# Reshaping an antibody against a greasy strand face with a charged rim

The target is the reductase C-terminal domain-containing protein from Mycobacteriales, a chain that may be one domain of a larger protein. The binder is an antibody Fv with a heavy and a light chain. The site poses a mixed chemical problem. Strand residues I13, I15, V27, I34, V36 and V50 offer a greasy surface that favors nonpolar side chains, while D10, D20, R29, E31, D32, R33, D48 and D51 surround it with charge. A good binder must bury grease in the middle and match charge at the rim.

Every structure and every change in binding described here was computed by a model; nothing was measured in a laboratory.

Residues are numbered sequentially along each chain, so antibody numbers may differ from standard schemes. Each mutant was built on the baseline, the best design up to that point, and replaced it only if predicted binding improved.

Target sequence: MPWFWSNQGDLRIQIVGVSDGHDDLVVRRSEDRITVLYYRDGVLIAADTVDNPRDHNAAKRALANGQTIDREAAADIEVPLKSLVRPV

Starting antibody, the first baseline: VH: EVKLVESGGGLVQPGGSRKLSCAASGFTIDDYNMAWVRQAPGKGPEWVAFIFFGINRKYYADTVTGRFTISRENAKNTLYLEMSSLRSEDTAMYYCARGLQPFLFHGVLAYWGQGTSVTVSS VL: DVVMTQTPLSLPVSLGDQASISCRSSQSLLLSDGITNLHWYLQKPGQSPKLLIYKVSNRFSGVPDRFSGSGSGTDFTLKISRVEAEDLGVYFCSQSNFLPATFGGGTKLEIK

A model of the two together, with the target as the first chain:
Amino acid sequence: MPWFWSNQGDLRIQIVGVSDGHDDLVVRRSEDRITVLYYRDGVLIAADTVDNPRDHNAAKRALANGQTIDREAAADIEVPLKSLVRPV
Amino acid sequence: EVKLVESGGGLVQPGGSRKLSCAASGFTIDDYNMAWVRQAPGKGPEWVAFIFFGINRKYYADTVTGRFTISRENAKNTLYLEMSSLRSEDTAMYYCARGLQPFLFHGVLAYWGQGTSVTVSS
Amino acid sequence: DVVMTQTPLSLPVSLGDQASISCRSSQSLLLSDGITNLHWYLQKPGQSPKLLIYKVSNRFSGVPDRFSGSGSGTDFTLKISRVEAEDLGVYFCSQSNFLPATFGGGTKLEIK
């Protein structure tokens, strides 16, 4: 897992997968939280988060199981990523 | 063309304050991690502060925590460094720097401005 | 903090020589995925640092192929196959695996 994680203050940066080679991405942002999902040929290859462990865990689980997260629906930040996990 | 132009440096007495500006063009500042890096004469660069793309999360070197504040003003596409309680060891060239790609958290600083000098001296 | 140590501090060369600069980190920069965030910069007199190599061996846009980077773990090398006058200046290595990101003290490449 190409990951750098910091607990400096209450800041949580969590990374899963390798974003190198992506051809598309989705940014999910709200007040203090951000998620970036990286795709290659429509398949999730990486995710970066700041203070969003729910999104991080969903992406981590999808990648570990050889699955993806629906690219189009992921743009709606009101939809939990966990509900968007799909077979490749 | 990516361009970063720092300003606001100069001579300041110990305990004084300064606000540095970095005017950005050729890209949207909010899409990139942005940093301030300083370099004292004859020394290697020292990372000072950065602000995450898209949100108001910030990280500071221990040497400046509580004294320096990084911020951005998206309407002006400008990054700031507010410095207070300045000490002689803060004397350096201060560079504004941008991450390599938009929406990535990696710390490689691909584009640097020309810098603005801050000298803290009695 | 990860300490980055460069050798030599000064490297006198003749134009056309090969040059080799070493950088050592105080802890391993090898992540579990094999990615290493070790970068090289060149600072010419009166200028800001310019990115040359990122992630050990990737040349940044516009960087000539006479520059190459290698290494793993704690030991890294920048090589210049044939030094040109435009290559003169101070070279810095940097790591961004760990917060805070840190830089080496520099190696000055200069004419004999």
């Amino acid at each position: 897992m190409p990951w750098f994680w910091s607990n400096q203050g209450d800041l949580r940066i969590q990374i899963v997968g390798v974003s190198d080679g992506h051809d598309d991405l989705v940014v999910r942002r709200s007040e203090d939280r951000i998620t970036v999902l990286y795709y290659r040929d429509g398949v999730l290859i990486a995710a970066d988060t700041v203070d969003n462990p729910r999104d991080h865990n969903a992406a981590k689980r999808a990648l570990a199981n050889g699955q993806t997260i629906d690219r189009e629906a992921a743009a709606d930040i009101e939809v939990p990523l966990k509900s968007l996990v799909r077979p490749v | 063309e990516v361009k970063l132009v720092e300003s606001g440096g100069g001579l300041v007495q110990p305990g004084g304050s300064r606000k540095l500006s970095c005017a950005a063009s050729g890209f949207t500042i909010d899409d990139y991690n942005m940093a301030w890096v300083r370099q004292a004469p004859g020394k290697g660069p020292e990372w000072v502060a950065f602000i995450f793309f898209g949100i108001n999360r910030k990280y500071y070197a221990d040497t400046v925590t509580g004294r320096f504040t990084i911020s951005r003003e998206n309407a002006k596409n400008t990054l700031y460094l507010e410095m207070s309680s300045l000490r002689s060891e803060d004397t350096a060239m201060y560079y504004c720097a941008r991450g390599l790609q938009p929406f990535l958290f990696h710390g490689v600083l691909a584009y640097w401005g020309q810098g603005t000098s801050v000298t803290v001296s009695s | 903090d990860v300490v980055m140590t460069q050798t030599p501090l000064s490297l006198p060369v003749s134009l056309g020589d090969q040059a080799s600069i070493s950088c050592r980190s105080s802890q391993s920069l090898l992540l579990s995925d094999g990615i290493t965030n070790l970068h090289w910069y060149l600072q010419k007199p009166g200028q800001s640092p310019k990115l040359l190599i990122y992630k050990v061996s990737n040349r940044f846009s516009g960087v000539p192929d006479r520059f190459s980077g290698s290494g793993s773990g704690t030991d890294f090398t920048l090589k210049i196959s044939r030094v040109e006058a435009e290559d003169l200046g101070v070279y810095f290595c940097s790591q961004s695996n760990f917060l805070p990101a840190t830089f080496g003290g520099g190696t000055k490449l200069e004419i004999k």

The starting antibody had no reliable modelled pose, so its own contacts could not be described.

1. Mutant 1 carried one edit in CDR-H2, heavy F53->P, and predicted binding was improved. It became the baseline. With no trustworthy earlier pose, the old phenylalanine's role is unknown. The new proline only grazed target I34, so direct contact explains little; proline's rigidity may have helped the loop hold its shape.

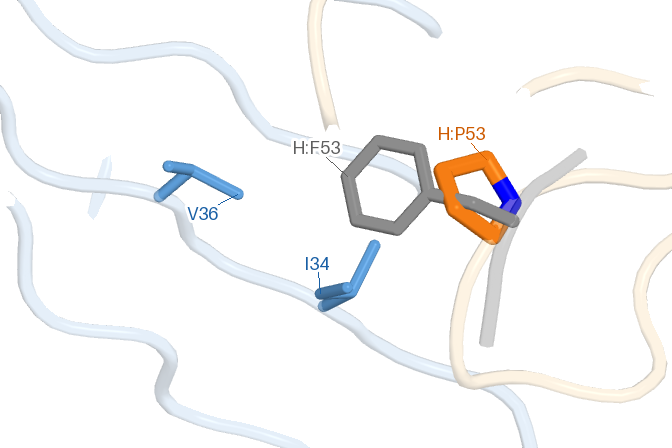
Close-up of heavy F53->P near target residues I34 and V36, with the old side chain in gray, the new one in orange and the target in blue. The close-ups each come from a single predicted structure, whose polar contacts are dashed; the discussion ignores those that don't recur across predictions.

2. Mutant 2 combined heavy F103->Y and heavy L104->M in CDR-H3 with light K55->S in CDR-L2. The set was predicted to be deleterious, and the baseline stayed. In the baseline, heavy F103 packed against target L25, V27, I34 and V36, while its backbone hydrogen-bonded to Y38. Heavy L104 packed on Y38, and light K55 formed a salt bridge with D20. The mutant had no dependable pose. Serine cannot replace lysine's charge, and tyrosine brings a polar hydroxyl to a greasy patch; either may have hurt, but the edits cannot be separated.

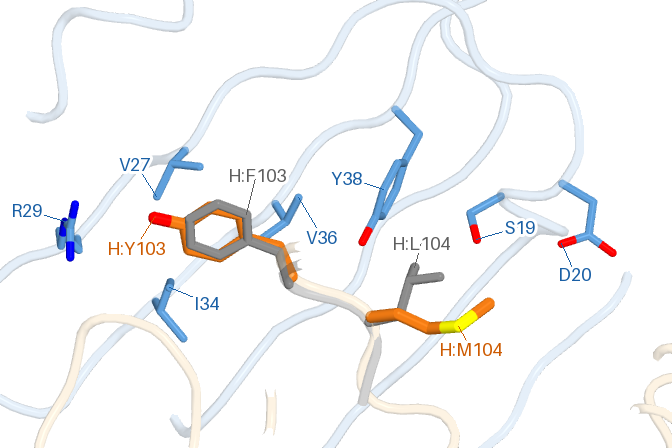
Close-up of heavy F103->Y and L104->M with target residues S19, D20, V27, R29, I34, V36 and Y38.

3. Mutant 3 tested light L31->A in CDR-L1, and predicted binding was unchanged. The baseline was kept. The leucine had made no lasting contact with the target. The alanine packed against target P2, and heavy I55 also gained a contact with D32. Alanine is small, so its new contact probably added little.

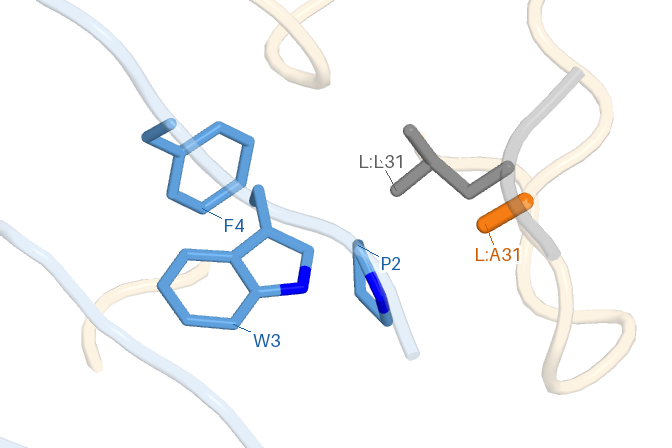
Close-up of light L31->A with target residues P2, W3 and F4.

4. In mutant 4, heavy F52->Y altered CDR-H2, and the edit was predicted to be deleterious. The baseline did not change. Heavy F52 had packed against target L11, I13 and V50, all nonpolar. Tyrosine keeps the aromatic ring but adds a hydroxyl, which probably sat poorly among such neighbors. The model gave no dependable pose for the mutant.

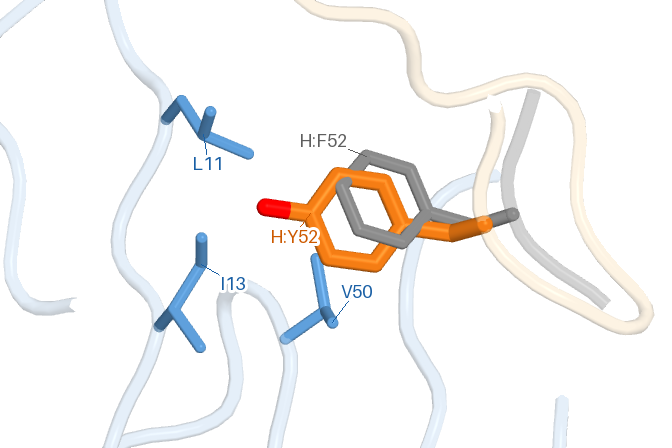
Close-up of heavy F52->Y with target residues L11, I13 and V50.

5. Light N37->I, again in CDR-L1, was the only edit in mutant 5, and it was predicted to be neutral. The baseline remained. Neither the polar asparagine nor the greasy isoleucine held a steady contact with the target, which fits the lack of effect.

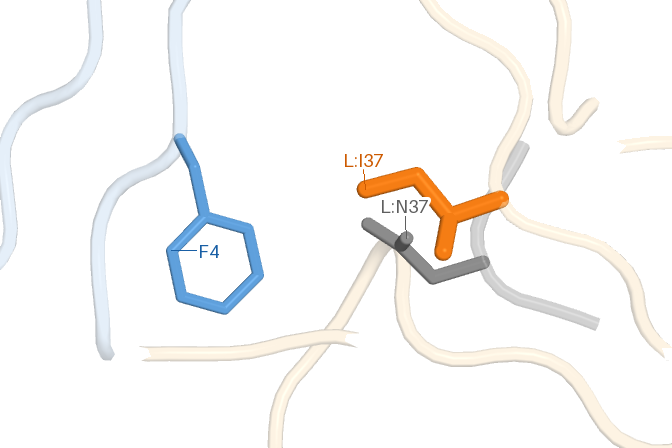
Close-up of light N37->I with target residue F4.

6. Mutant 6 joined heavy P53->M in CDR-H2, light L31->Y in CDR-L1 and light L99->V in CDR-L3. Predicted binding was unchanged overall, so the baseline stayed. Heavy M53 packed on target I34, which proline had only brushed. Light Y31 reached P2, and light V99 packed on F4 where leucine had lightly touched L11 and I13. Elsewhere, heavy D31 gained a salt bridge with R29 and heavy I55 gained contacts with E31 and D32, but the backbone hydrogen bond from heavy G54 to R29 was lost. These gains and losses may have offset one another.

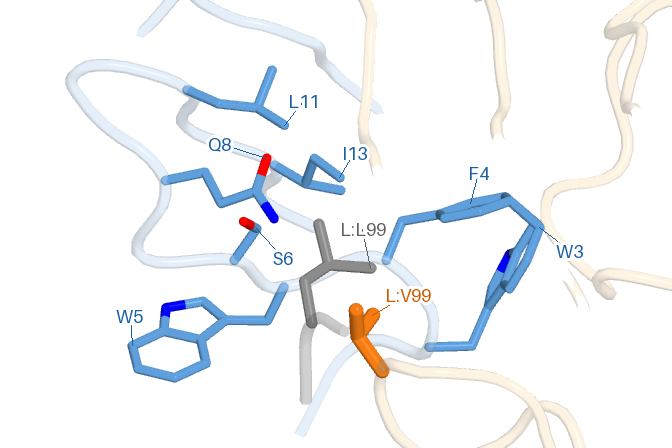
Close-up of light L99->V with target residues W3, F4, W5, S6, Q8, L11 and I13.

7. Mutant 7 brought together heavy R57->D in CDR-H2 and heavy F103->Y and L104->F in CDR-H3. Predicted binding was reduced, and the baseline was retained. Heavy R57 had packed on target L11 and V50 and paired its positive charge with D51. Aspartate would place a negative charge near that acid, a likely source of repulsion. F103 had filled the patch around V27, I34 and V36, and L104 had packed on Y38, so the blame cannot be assigned to one edit. No reliable pose remained.

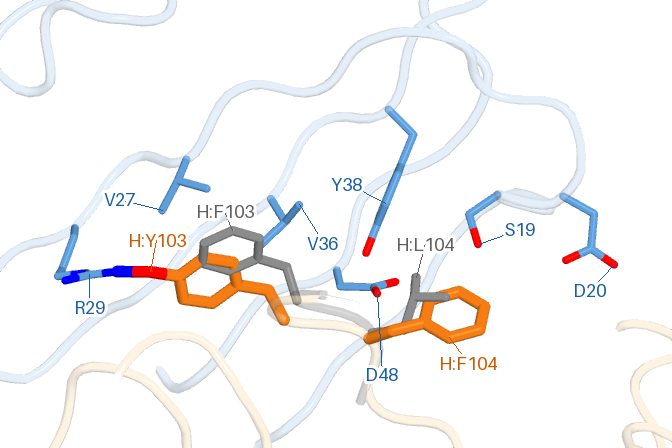
Close-up of heavy F103->Y and L104->F with target residues S19, D20, V27, R29, V36, Y38 and D48.

8. Mutant 8 placed a charge in CDR-L3 through light L99->K, which was predicted to be deleterious. The baseline held. The leucine had made only slight contact with target L11 and I13. Lysine's charge probably suited those nonpolar neighbors badly, and the mutant's pose was unreliable.

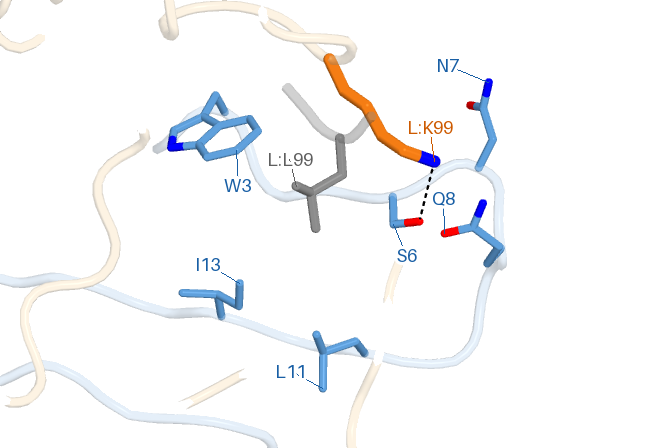
Close-up of light L99->K with target residues W3, S6, N7, Q8, L11 and I13.

9. Mutant 9 held heavy G54->D in CDR-H2, heavy F105->Y in CDR-H3 and light N37->F in CDR-L1. Predicted binding was reduced by a large margin, leaving the baseline in place. The backbone of heavy G54 had hydrogen-bonded to target R29, heavy F105 had packed on I34, D48 and V50, and light N37 had made no steady contact. Tyrosine's hydroxyl near I34 and V50 may have been costly, but the three edits were never tested apart here, and the pose was lost.

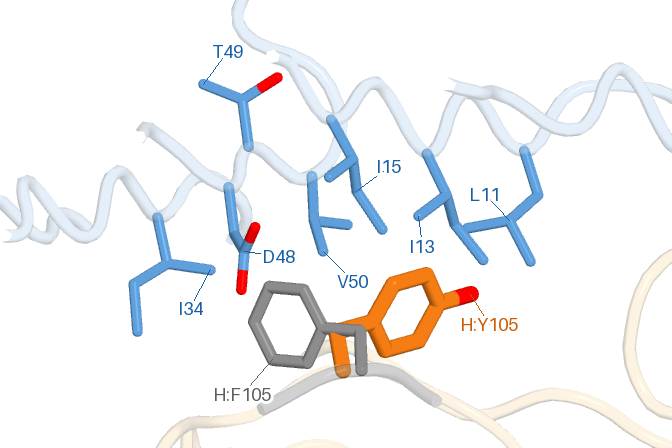
Close-up of heavy F105->Y, laid onto the earlier design's pose, with target residues L11, I13, I15, I34, D48, T49 and V50.

10. Mutant 10 changed the same CDR-H3 position by itself, heavy F105->L, and predicted binding was greatly improved. It became the new baseline. Phenylalanine had packed on target I34, D48 and V50; leucine kept all three and added V36 and T49. A smaller, fully nonpolar side chain probably fitted this surface better. Heavy I55 also gained contacts with E31 and D32, although the hydrogen bond from the G54 backbone to R29 disappeared.

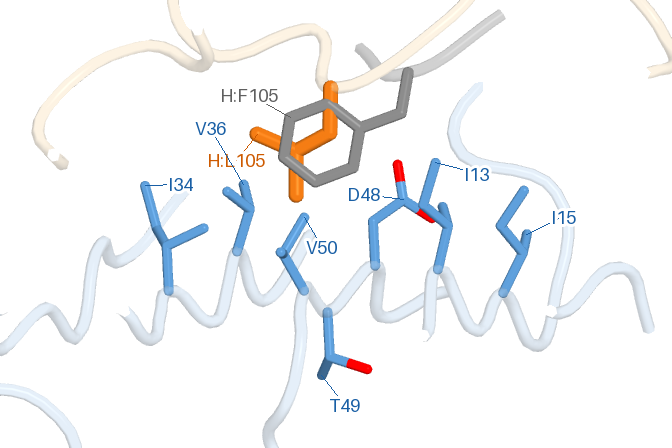
Close-up of heavy F105->L with target residues I13, I15, I34, V36, D48, T49 and V50.

11. The edit in mutant 11 was heavy I55->E in CDR-H2, and it was predicted to be strongly deleterious. The baseline stood. Isoleucine had packed against target E31, D32, R33, I34 and V50. Glutamate gives up that nonpolar surface and sets a negative charge near two acids, a probable clash of like charges despite R33 nearby. The pose was no longer dependable.

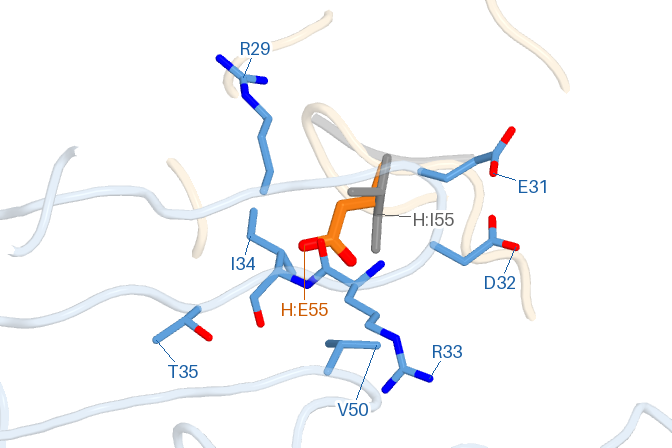
Close-up of heavy I55->E, laid onto the earlier design's pose, with target residues R29, E31, D32, R33, I34, T35 and V50.

12. Mutant 12 made light D33->N in CDR-L1, and predicted binding was improved, giving a new baseline. Aspartate had made only light contact with target I15, G17 and V18. Asparagine's side chain hydrogen-bonded to the backbone of G17 and packed on V18. Removing the charge while keeping a polar group seems to have suited this loop. The G54 backbone hydrogen bond to R29 also returned.

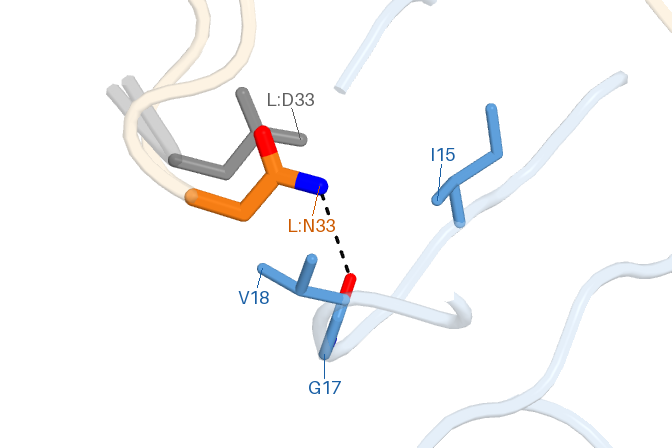
Close-up of light D33->N with target residues I15, G17 and V18.

13. Mutant 13 isolated heavy L104->F in CDR-H3, and it was predicted to be deleterious. The baseline was unchanged. Leucine had only skimmed target Y38, whereas phenylalanine packed on both Y38 and H22. Light L99, however, lost its contact with I13. The larger ring may have disturbed the fit elsewhere, but the contacts do not settle the matter.

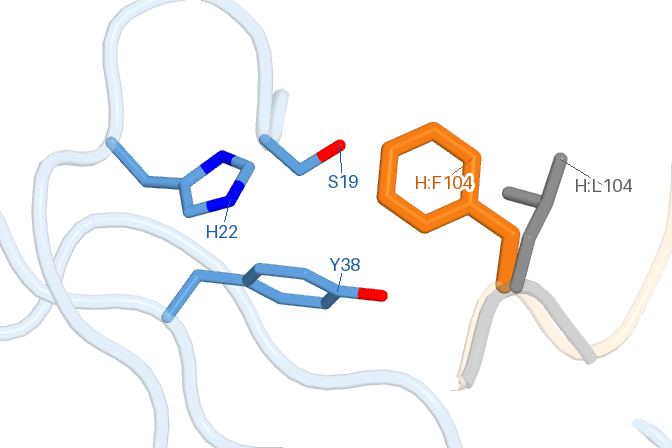
Close-up of heavy L104->F with target residues S19, H22 and Y38.

14. Light I35->T in CDR-L1 made up mutant 14, and predicted binding was unchanged. The baseline continued. Both side chains packed on target V18, so the more polar threonine apparently kept enough of the contact.

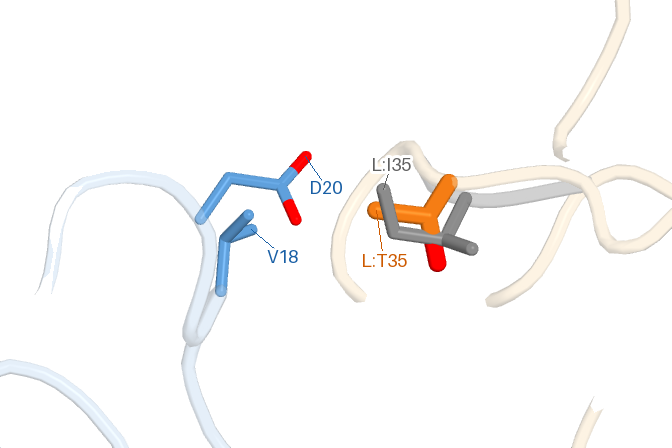
Close-up of light I35->T with target residues V18 and D20.

15. Mutant 15 paired that same light I35->T with heavy R57->K in CDR-H2 and heavy F103->M in CDR-H3. Predicted binding was reduced, and the baseline was kept. Lysine preserved every listed contact of R57: the salt bridge with target D51, packing on L11 and a side-chain hydrogen bond to the backbone of D10. Methionine kept V27, V36 and the backbone hydrogen bond to Y38 but lost I34. That loss may have mattered, though the heavy-chain edits were not separated. I35->T had been neutral alone.

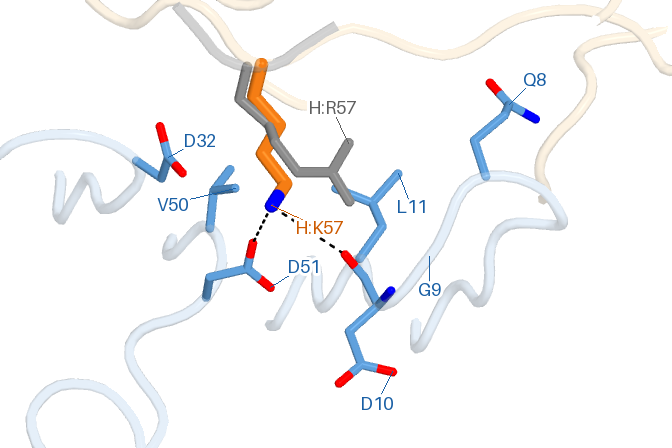
Close-up of heavy R57->K with target residues Q8, G9, D10, L11, D32, V50 and D51.

16. Mutant 16 united heavy N33->M in CDR-H1 with heavy H106->F and A110->G in CDR-H3. Predicted binding was improved, and it became the baseline. Positions 33 and 110 had no steady target contact before or after, and position 106 only grazed I13 in both forms. The contacts therefore do not explain the gain; an effect within the antibody is possible, and no single edit can be credited.

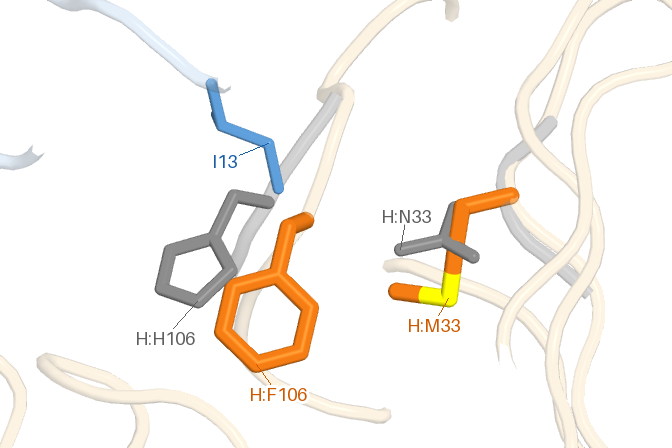
Close-up of heavy H106->F and N33->M with target residue I13.

Mutant 16 was the best design overall, with predicted binding far better than the starting antibody's. It carried heavy F53->P, F105->L, N33->M, H106->F and A110->G, plus light D33->N.

Final design: VH: EVKLVESGGGLVQPGGSRKLSCAASGFTIDDYMMAWVRQAPGKGPEWVAFIFPGINRKYYADTVTGRFTISRENAKNTLYLEMSSLRSEDTAMYYCARGLQPFLLFGVLGYWGQGTSVTVSS VL: DVVMTQTPLSLPVSLGDQASISCRSSQSLLLSNGITNLHWYLQKPGQSPKLLIYKVSNRFSGVPDRFSGSGSGTDFTLKISRVEAEDLGVYFCSQSNFLPATFGGGTKLEIK

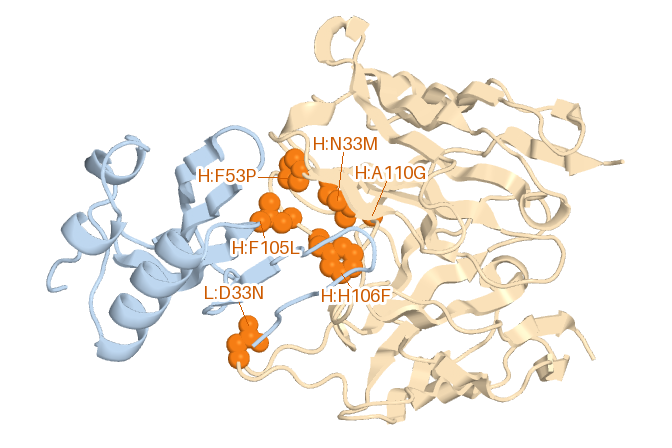
The whole final complex, with the target in pale blue, the binder in pale orange and the side chains that differ from the start shown as orange spheres.

## What this target wants from a binder

The predictions favor a nonpolar center built mainly by the heavy chain. F52 covers target L11, I13 and V50, and its tyrosine edit was unfavorable alone. L105 covers I34, V36 and V50, where leucine was much better than phenylalanine. I55 needs a nonpolar side chain; glutamate was strongly unfavorable. F103 covers V27, I34 and V36, and tyrosine or methionine there appeared only in unfavorable combinations, so keeping phenylalanine is sensible but not proven. Leucine at 104 is preferable to phenylalanine.

At the rim, charge should be complementary. Heavy R57 pairs with D51, heavy D30 with R29, and light K55 with D20. Losing the charge at 55 or reversing it at 57 occurred only in unfavorable groups, so those lessons remain tentative. The backbone of heavy G54 also hydrogen-bonds to R29, though that bond was absent in one much-improved mutant.

On the light chain, position 33 favors neutral, polar asparagine over aspartate, and position 99 should stay nonpolar, since lysine was unfavorable. Positions 31 and 35 tolerated the changes tried, as did 37 with isoleucine. Above all, the predictions advise against placing charge or an extra hydroxyl in the greasy center, and against assuming that more contacts mean better binding.